Q: The target is a HEPN domain-containing protein from Alcaligenaceae.

Target sequence: MQAWLRDSVGKLNDSGLAQATISTRLSAAYDAIFSGALALINAQGYRVDASEGHHKIAIEILASSLGYTEIQHEELQVVRESRNQRYDGRPPSELQVKEAREWAQRTLQDVCHWFEKRHPDLLKK

Starting binder: SLNLNKPLEKFFEKVDEAEPTDYEDMLILLRMAMLLMAMADKIEENGGEITLEEYRKIKKKMVEKIKGQKGLSDEVKQALLDFLDEVEEEVKNQ

A model of the two together, with the target as the first chain:
């Protein structure tokens, strides 16, 4: 648990500071969303290894857990996919970064609210 | 600009000593993410800087959430509160 915590916090630190490239800022905003998904997954009693193949499923669980619409879920998957644009030689735009960060703020606020509403049984762990 | 490497190193030393539960790890991550994203928004709005006044408003809200968080041990709460103080020093020196 500690290693993935350090990695996630380090990436979020990179996303929040000036001087990062547009691509790095986009990836870090997505990593903030993914961290929220992992928190929901683990709090519900599931264990998911943080391998590359599990990101799509984690976003599905996040959207489902938070009660998001199909459109909202698809928008989150677009953010996940946008981090792969570097392989196609397409630089991400400032608009893509702005939207990814807005989604990161929204999802993390909703995850915190989800934890605050949960009964003491979830907090005992 | 703002460099959090040293505060993060100190924070993780304290977290290692606290040996948090898996649930505490999740809450630490969420609180850190909320802090960093709120700081990033203010930095972007202000052209690359966060003022001490803006940081202190964010810090005040985070302190309230940390102190009121059930499921966090006193040791983990203190590590988070100490981190927020270290970040304040970095904001003063940015």
């Amino acid at each position: 648990m500690q290693a993935w915590l350090r990695d996630s916090v380090g990436k979020l630190n990179d996303s929040g500071l000036a001087q990062a490239t547009i691509s790095t800022r986009l990836s870090a905003a997505y990593d903030a969303i993914f961290s929220g998904a992992l928190a929901l997954i683990n709090a519900q009693g599931y264990r998911v290894d943080a391998s590359e193949g599990h990101h799509k499923i984690a976003i599905e669980i996040l959207a489902s857990s938070l009660g998001y619409t199909e459109i909202q879920h698809e928008e989150l998957q677009v953010v996940r996919e946008s981090r792969n644009q570097r392989y196609d030689g397409r630089p991400p735009s400032e608009l893509q970064v702005k939207e990814a960060r807005e989604w990161a703020q929204r999802t993390l606020q909703d995850v915190c609210h989800w934890f605050e509403k949960r009964h003491p049984d979830l907090l005992k762990k | 600009s703002l460099n959090l490497n040293k505060p993060l190193e100190k924070f993780f030393e304290k977290v290692d000593e606290a040996e948090p539960t898996d649930y505490e790890d999740m809450l630490i991550l969420l609180r850190m993410a909320m802090l960093l994203m709120a700081m990033a928004d203010k930095i972007e709005e202000n052209g690359g800087e966060i003022t001490l006044e803006e940081y202190r408003k964010i810090k005040k809200k985070m302190v309230e959430k940390i102190k009121g968080q059930k499921g966090l041990s006193d040791e983990v709460k203190q590590a988070l509160l100490d981190f927020l103080d270290e970040v304040e020093e970095e904001v003063k020196n940015q």

None of these binders has been made or tested, so every structure and outcome here is a computed prediction.

Step 1 makes the replacements D41->Y and Q69->S. The binder's D41, on helix 2, forms a salt bridge with target R101, while its loop residue Q69 has no steady partner. What happens?

A: The pair is predicted to weaken binding, and the starting design remains the incumbent. The variant has no reliable placement on the target. Losing the charge pair may matter, but the two replacements cannot be separated.

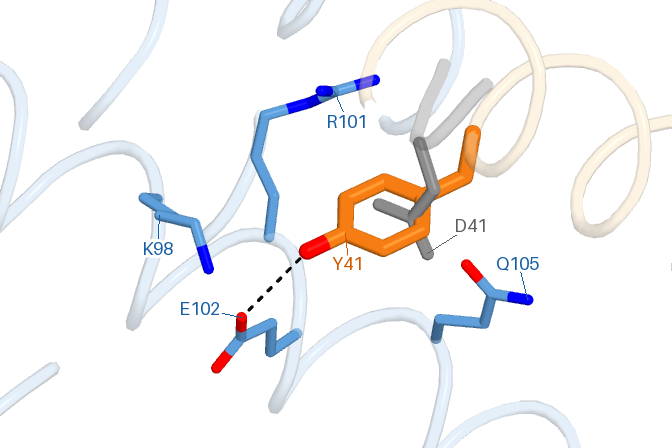
D41->Y beside target K98, R101, E102 and Q105, with the old side chain gray, the new one orange and target residues blue. Each close-up shows one of several predicted models, with close polar atoms joined by dashes; the text counts only contacts that most of the models share.

Q: Step 2 combines D41->W with F12->D. Binder F12, on helix 1, lies against target L5 and R6.

A: This design is less likely to bind, by the model, and is dropped. Its position is uncertain. It gives up both a salt bridge and an aromatic contact, and either could be responsible.

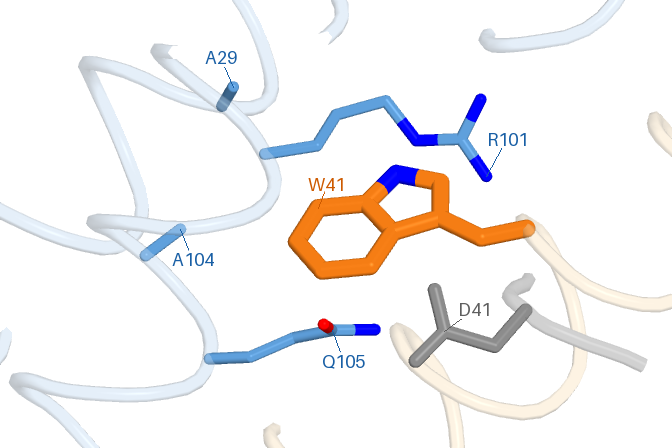
D41->W with target A29, R101, A104 and Q105.

Q: Step 3 tries D41->N and D22->S. Binder D22, early in helix 2, touches target M1 and pairs with target R47.

A: Predicted binding weakens, so the incumbent stays. Again no dependable complex emerges. Asparagine keeps aspartate's shape without its charge, which suggests that charge matters here, though D22 loses its charge too.

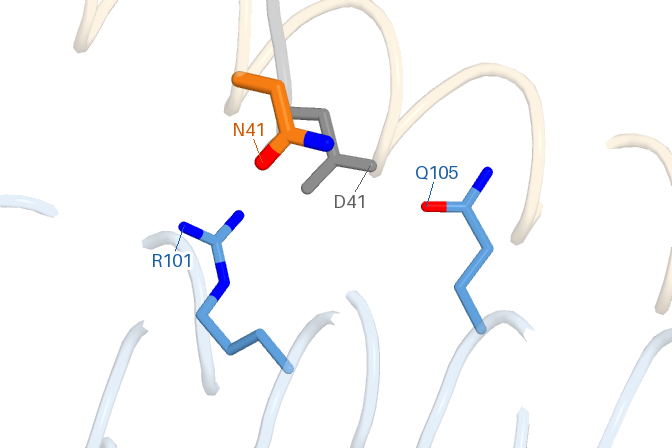
D41->N with target R101 and Q105.

Q: Step 4 is L36->N, at a helix 2 leucine resting on target L12.

A: The replacement is predicted to weaken binding and is discarded. The model cannot settle on a placement. A polar amide is probably a poor partner for the target's leucine.

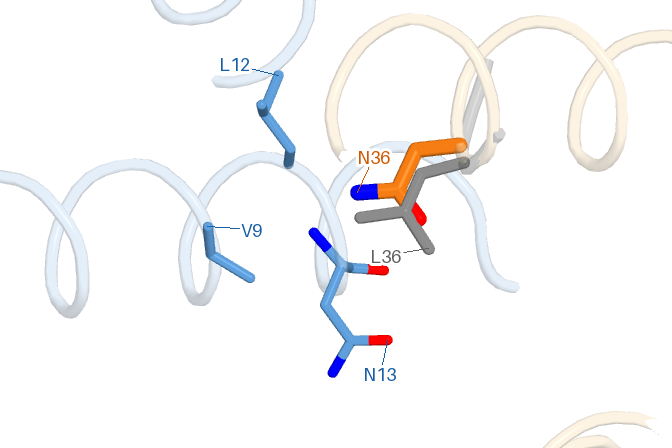
L36->N, overlaid on the earlier pose, with target V9, L12 and N13.

Q: Step 5 is A33->G. This helix 2 alanine only grazes target L108.

A: By the model, the variant is less likely to bind, and it is set aside. It has no trustworthy pose. So light a contact explains little, but glycine's flexibility may destabilize the helix.

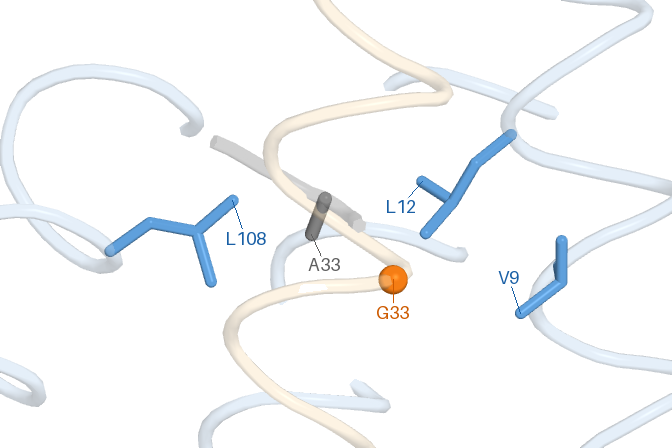
A33->G, overlaid on the earlier pose, with target V9, L12 and L108.

Q: Step 6 pairs Y23->F with M26->K, both in helix 2. Binder Y23 lies against target F115 and L123, and binder M26 against target A39.

A: Together they are predicted to weaken binding, and neither is kept. The docking is uncertain. Phenylalanine removes only a hydroxyl, so a long, positive lysine against the target's alanine is the likelier culprit, though that is not isolated.

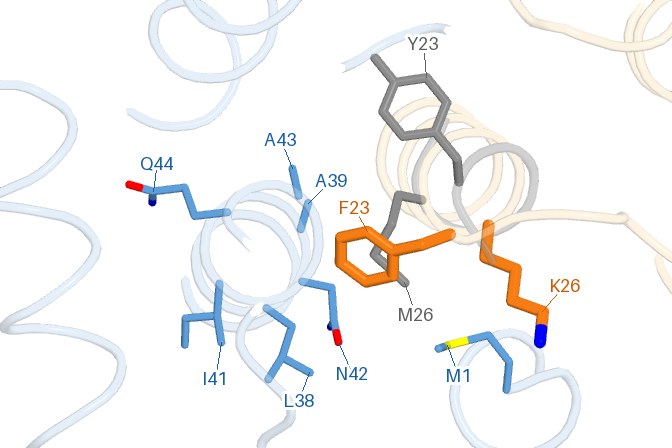
Y23->F and M26->K, overlaid on the earlier pose, with target residues including L38, A39, N42 and A43.

Q: Step 7 makes Y23->G and D25->A. Besides the tyrosine's contacts, this involves binder D25, which touches target M1 and hydrogen-bonds to target Q2.

A: These are predicted to strengthen binding, and the design becomes the incumbent. G23 just brushes target L122, while A25 meets target W4. Binder L30 gains target C112, and binder R31 forms a salt bridge with target E116. Alanine favors helices and suits a tryptophan neighbor, which may help, but the credit is shared.

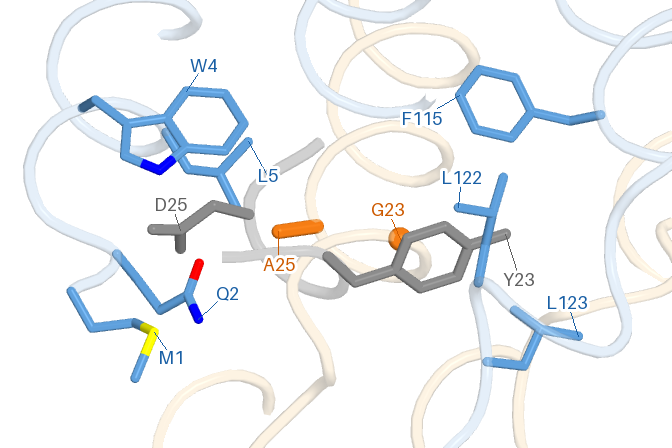
Y23->G and D25->A with target residues including Q2, W4, F115, L122 and L123.

Q: Step 8 is A33->S. In the incumbent, this alanine sits against target L108.

A: The serine variant is more likely to bind, by the model, and is carried forward. S33 lightly touches target L12, A32 and L108, and binder F12 gains target M1. These contacts do not clearly explain the gain. Given the glycine result, the site seems to want a small side chain rather than none.

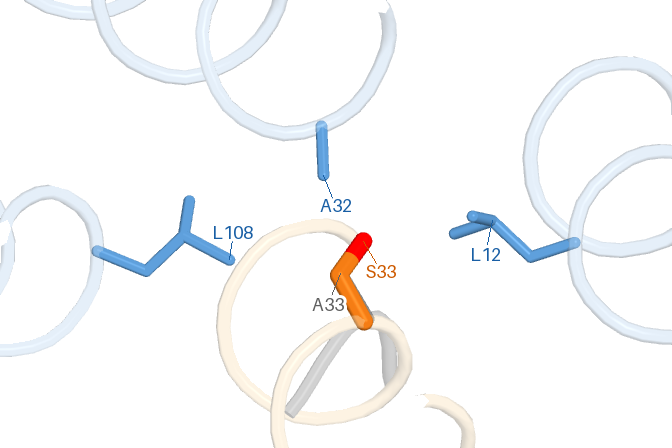
A33->S with target L12, A32 and L108.

Q: Step 9 is E44->N. Binder E44, late in helix 2, forms salt bridges with target R25 and R101 but lies near the like-charged target E94.

A: Predicted binding is about unchanged, so E44 stays. Asparagine still leans on target R25, and contacts elsewhere shift both ways. Losing the salt bridges may be offset by relief from the repulsion.

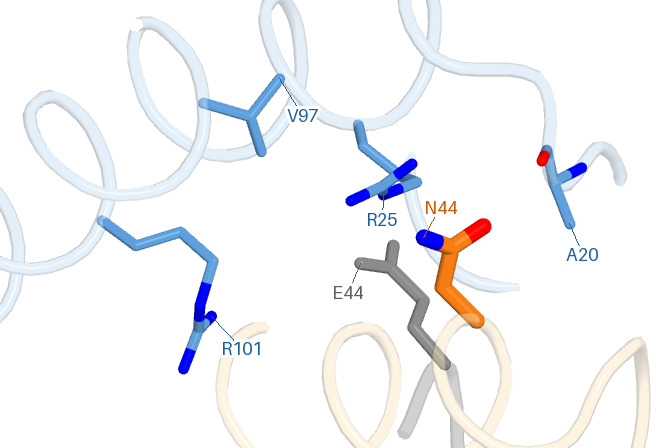
E44->N with target A20, R25, V97 and R101.

Q: Step 10 is D16->W. This helix 1 aspartate touches target M1 and pairs with target R6.

A: Tryptophan is predicted to weaken binding and is not retained. It lies against target Q2 and R6 and hydrogen-bonds to Q2, but the salt bridge goes. Binder D22 also loses its bond to Q2, and binder A25 its contact with target W4. The bulky ring seems to disturb more than it adds.

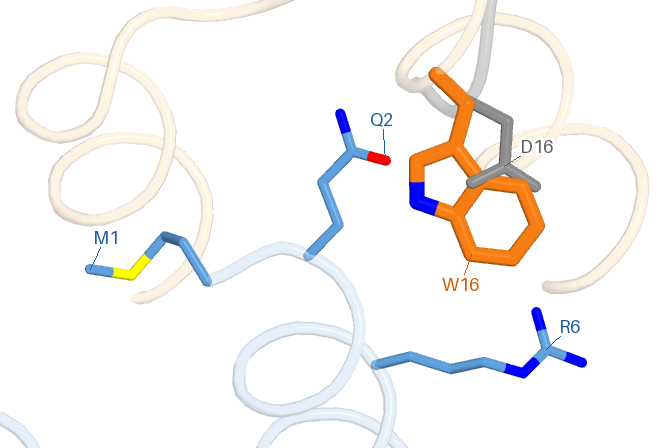
D16->W with target M1, Q2 and R6.

Q: Step 11 combines D22->N and L29->Y. Binder D22 now hydrogen-bonds to target Q2, and binder L29, in helix 2, nestles among target W4, L5, S8 and S35.

A: The model finds this about as likely to bind, and the incumbent holds. N22 keeps the hydrogen bond, while Y29 keeps leucine's partners and adds target L12. There appears to be room for a ring, without an evident benefit.

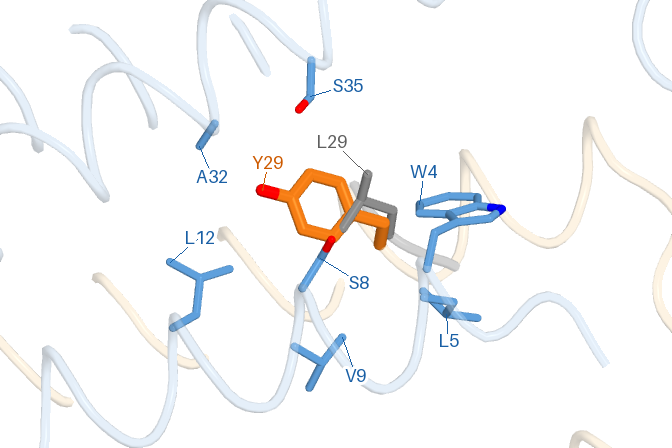
L29->Y with target W4, L5, S8, V9, L12, A32 and S35.

Q: Step 12 makes L2->V and I43->S. The binder's loop residue L2 skims target L17, and I43, on helix 2, rests against that same leucine.

A: The design is less likely to bind, by the model, and is dropped. V2 has no lasting contact, S43 only brushes target G16 and A18, and binder R31 loses target C112. Both replacements withdraw nonpolar cover from target L17, a plausible cost.

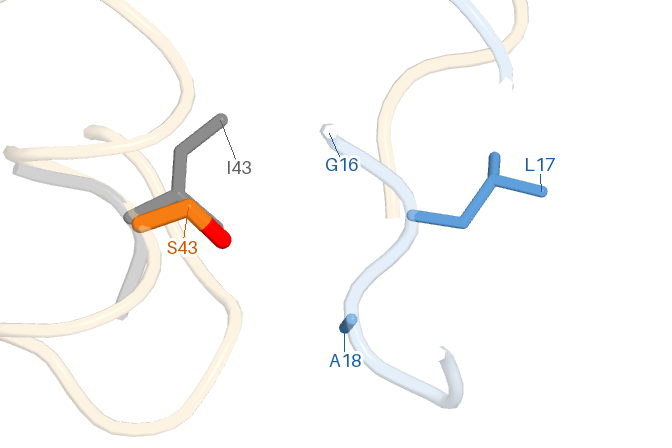
I43->S with target G16, L17 and A18.

Q: Step 13 is G23->F with M26->D. Binder G23 is in faint contact with target L123, and binder M26 touches target W4, A39 and N42.

A: The pair is predicted to strengthen binding and enters the incumbent. F23 covers target L122 and L123, while D26 keeps target A39. Binder R31 and K65 gain contacts with target Q109. The ring plausibly suits the leucines. F23 also appeared in step 6, so lysine may fit position 26 worse than aspartate, although the backgrounds differ.

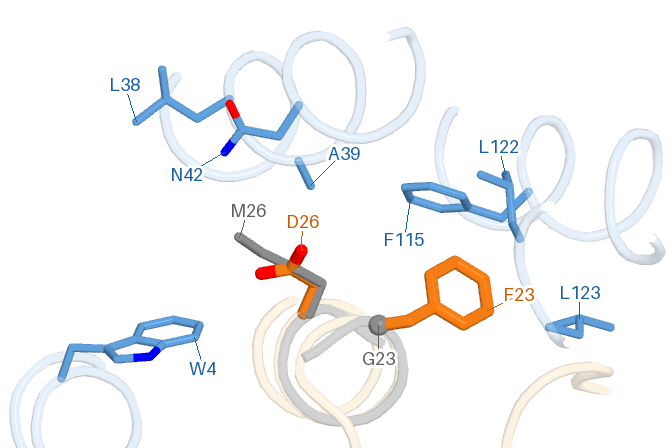
M26->D and G23->F with target residues including W4, A39, N42, F115, L122 and L123.

Q: Step 14 tries V15->S and E44->S. Binder V15, in helix 1, has no steady target contact, and E44 still pairs with target R25 and R101.

A: These are predicted to weaken binding greatly, and both are discarded. The binder adopts a different pose, with S15 grazing target R6 and S44 lacking a partner. Asparagine was tolerated at 44, so lost charge alone is an unlikely explanation. Serine may be too short, or V15 may support the binder's fold.

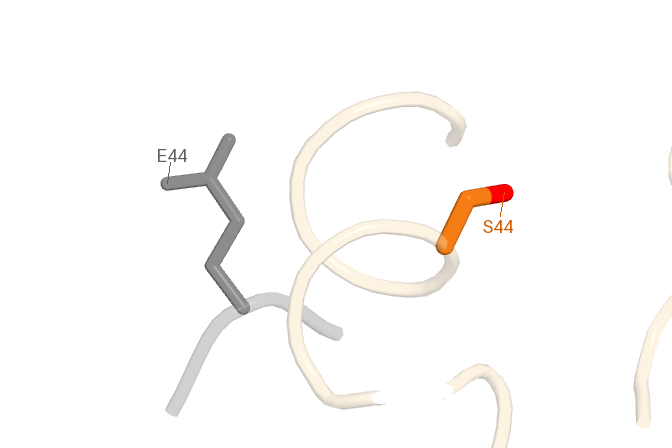
E44->S with the old binder overlaid on the new pose and no target residue near enough to draw.

Q: Step 15 is L30->V. This helix 2 leucine contacts target S35, V111 and C112.

A: The variant is far less likely to bind, by the model, so leucine stays. Valine keeps target V111 and C112 but not S35. Despite some new contacts elsewhere, binder A25 loses target W4 and binder L29 loses target S8. Shorter and less suited to a helix, valine probably seats this stretch differently.

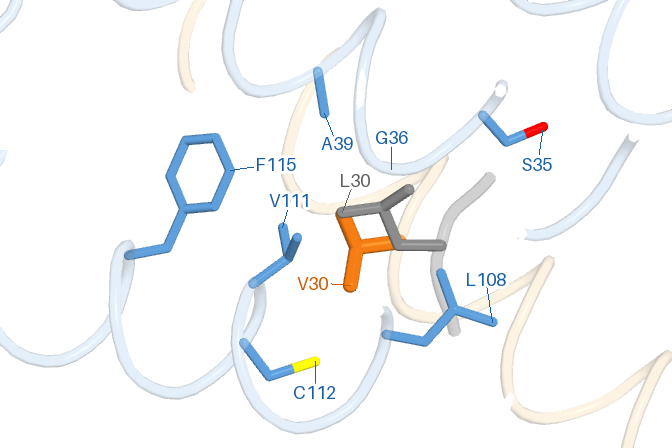
L30->V with target S35, G36, A39, L108, V111, C112 and F115.

Q: Step 16 makes M34->L and M37->I in helix 2. Binder M34 touches target L108 and Q109, with a backbone hydrogen bond to target Q105. Binder M37 contacts target A29, A32, R101 and A104.

A: Predicted binding strengthens, and both replacements are carried forward. L34 lies against target Q105, L108 and Q109, and I37 against target L12, R101 and Q105. Branched side chains stay nonpolar while being less flexible than methionine, which may favor a snug fit. Neither can be credited alone.

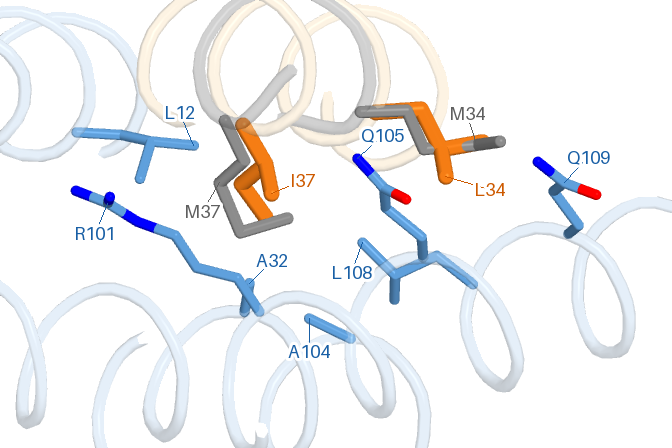
M37->I and M34->L with target L12, A32, R101, A104, Q105, L108 and Q109.

Q: Step 17 pairs R31->F with I37->Q. Binder R31, in helix 2, lies against target C112, and I37 has the contacts just described.

A: This design is much less likely to bind, by the model, and the incumbent stands. No reliable complex is predicted. Glutamine puts a polar group where isoleucine met target L12, and the rigid ring at 31 could also fit poorly.

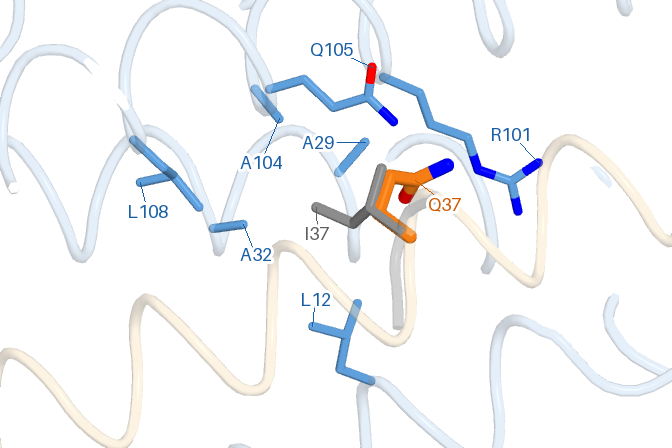
I37->Q, overlaid on the earlier pose, with target L12, A29, A32, R101, A104, Q105 and L108.

Q: Step 18 is E9->Y with A25->V. Binder E9, on helix 1, forms a salt bridge with target R6, and binder A25 touches target W4.

A: The combination is predicted to weaken binding and is left behind. Y9 finds no steady partner, while V25 reaches target M1, W4 and L5. The wider contact apparently fails to repay the lost salt bridge, or valine itself suits the helix less well.

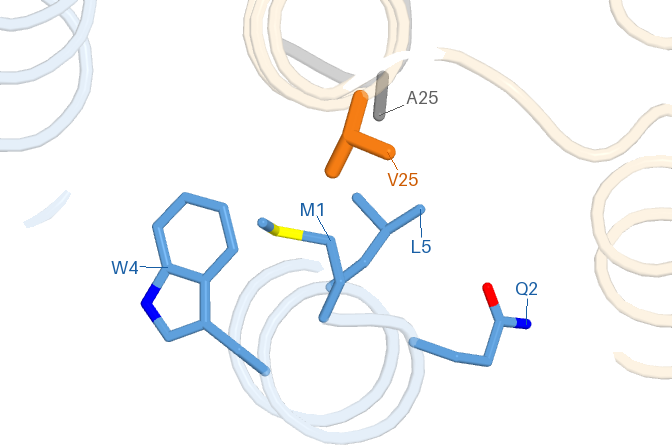
A25->V with target M1, Q2, W4 and L5.

Q: Step 19 is R31->L, at the arginine lying against target C112.

A: Leucine is predicted to strengthen binding and joins the incumbent. It only skims target C112, but binder D26 gains a hydrogen bond to target N42, L29 regains target S35, and L30 gains target L108. Binder D41 loses its salt bridge with target R101. The benefit may be indirect, through a better-seated helix 2.

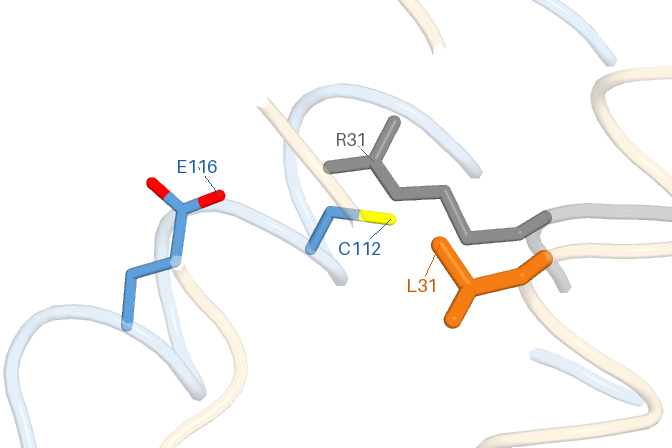
R31->L with target C112 and E116.

Q: Which design is best overall?

A: The one from step 19, which is far more likely to bind than the start, by the model, and has a confidently predicted interface. Its net replacements are Y23->F, D25->A, M26->D, R31->L, A33->S, M34->L and M37->I, all in helix 2.

Final binder: SLNLNKPLEKFFEKVDEAEPTDFEADLILLLMSLLLIAMADKIEENGGEITLEEYRKIKKKMVEKIKGQKGLSDEVKQALLDFLDEVEEEVKNQ

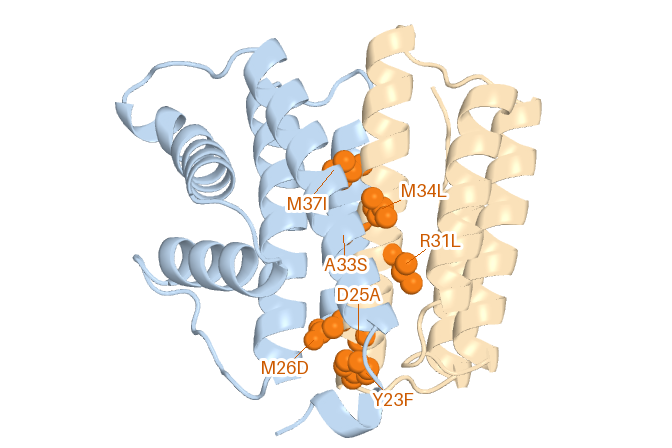
The final complex, with the target pale blue, the binder pale orange and side chains that differ from the start as orange spheres.

Q: What does this target want from a binder?

A: The predictions favor a largely nonpolar helix 2. Leucine at binder position 30, against target L108, V111, C112 and F115, and at 36, against target L12, has direct support, as do serine at 33 and leucine at 31. Binder L29 fills the site by target W4 and L5. Support for F23 by target F115 and L123, A25 by W4, D26 by N42, and L34 and I37 around Q105 comes from paired replacements.

On helix 1, the predictions favor keeping F12 against target L5, R6 and V9, and acids at 9 and 16. Binder D41, E44 and E45 face the target's basic R25, K98 and R101, though E44's charge seems dispensable and D41 finishes paired with K98 rather than R101.

The predictions argue against valine at 30, glycine at 33, asparagine at 36 and tryptophan at 16. Less certainly, they disfavor lysine at 26, polar residues at 37 or 43, serine at both 15 and 44, and removing the acid at 41.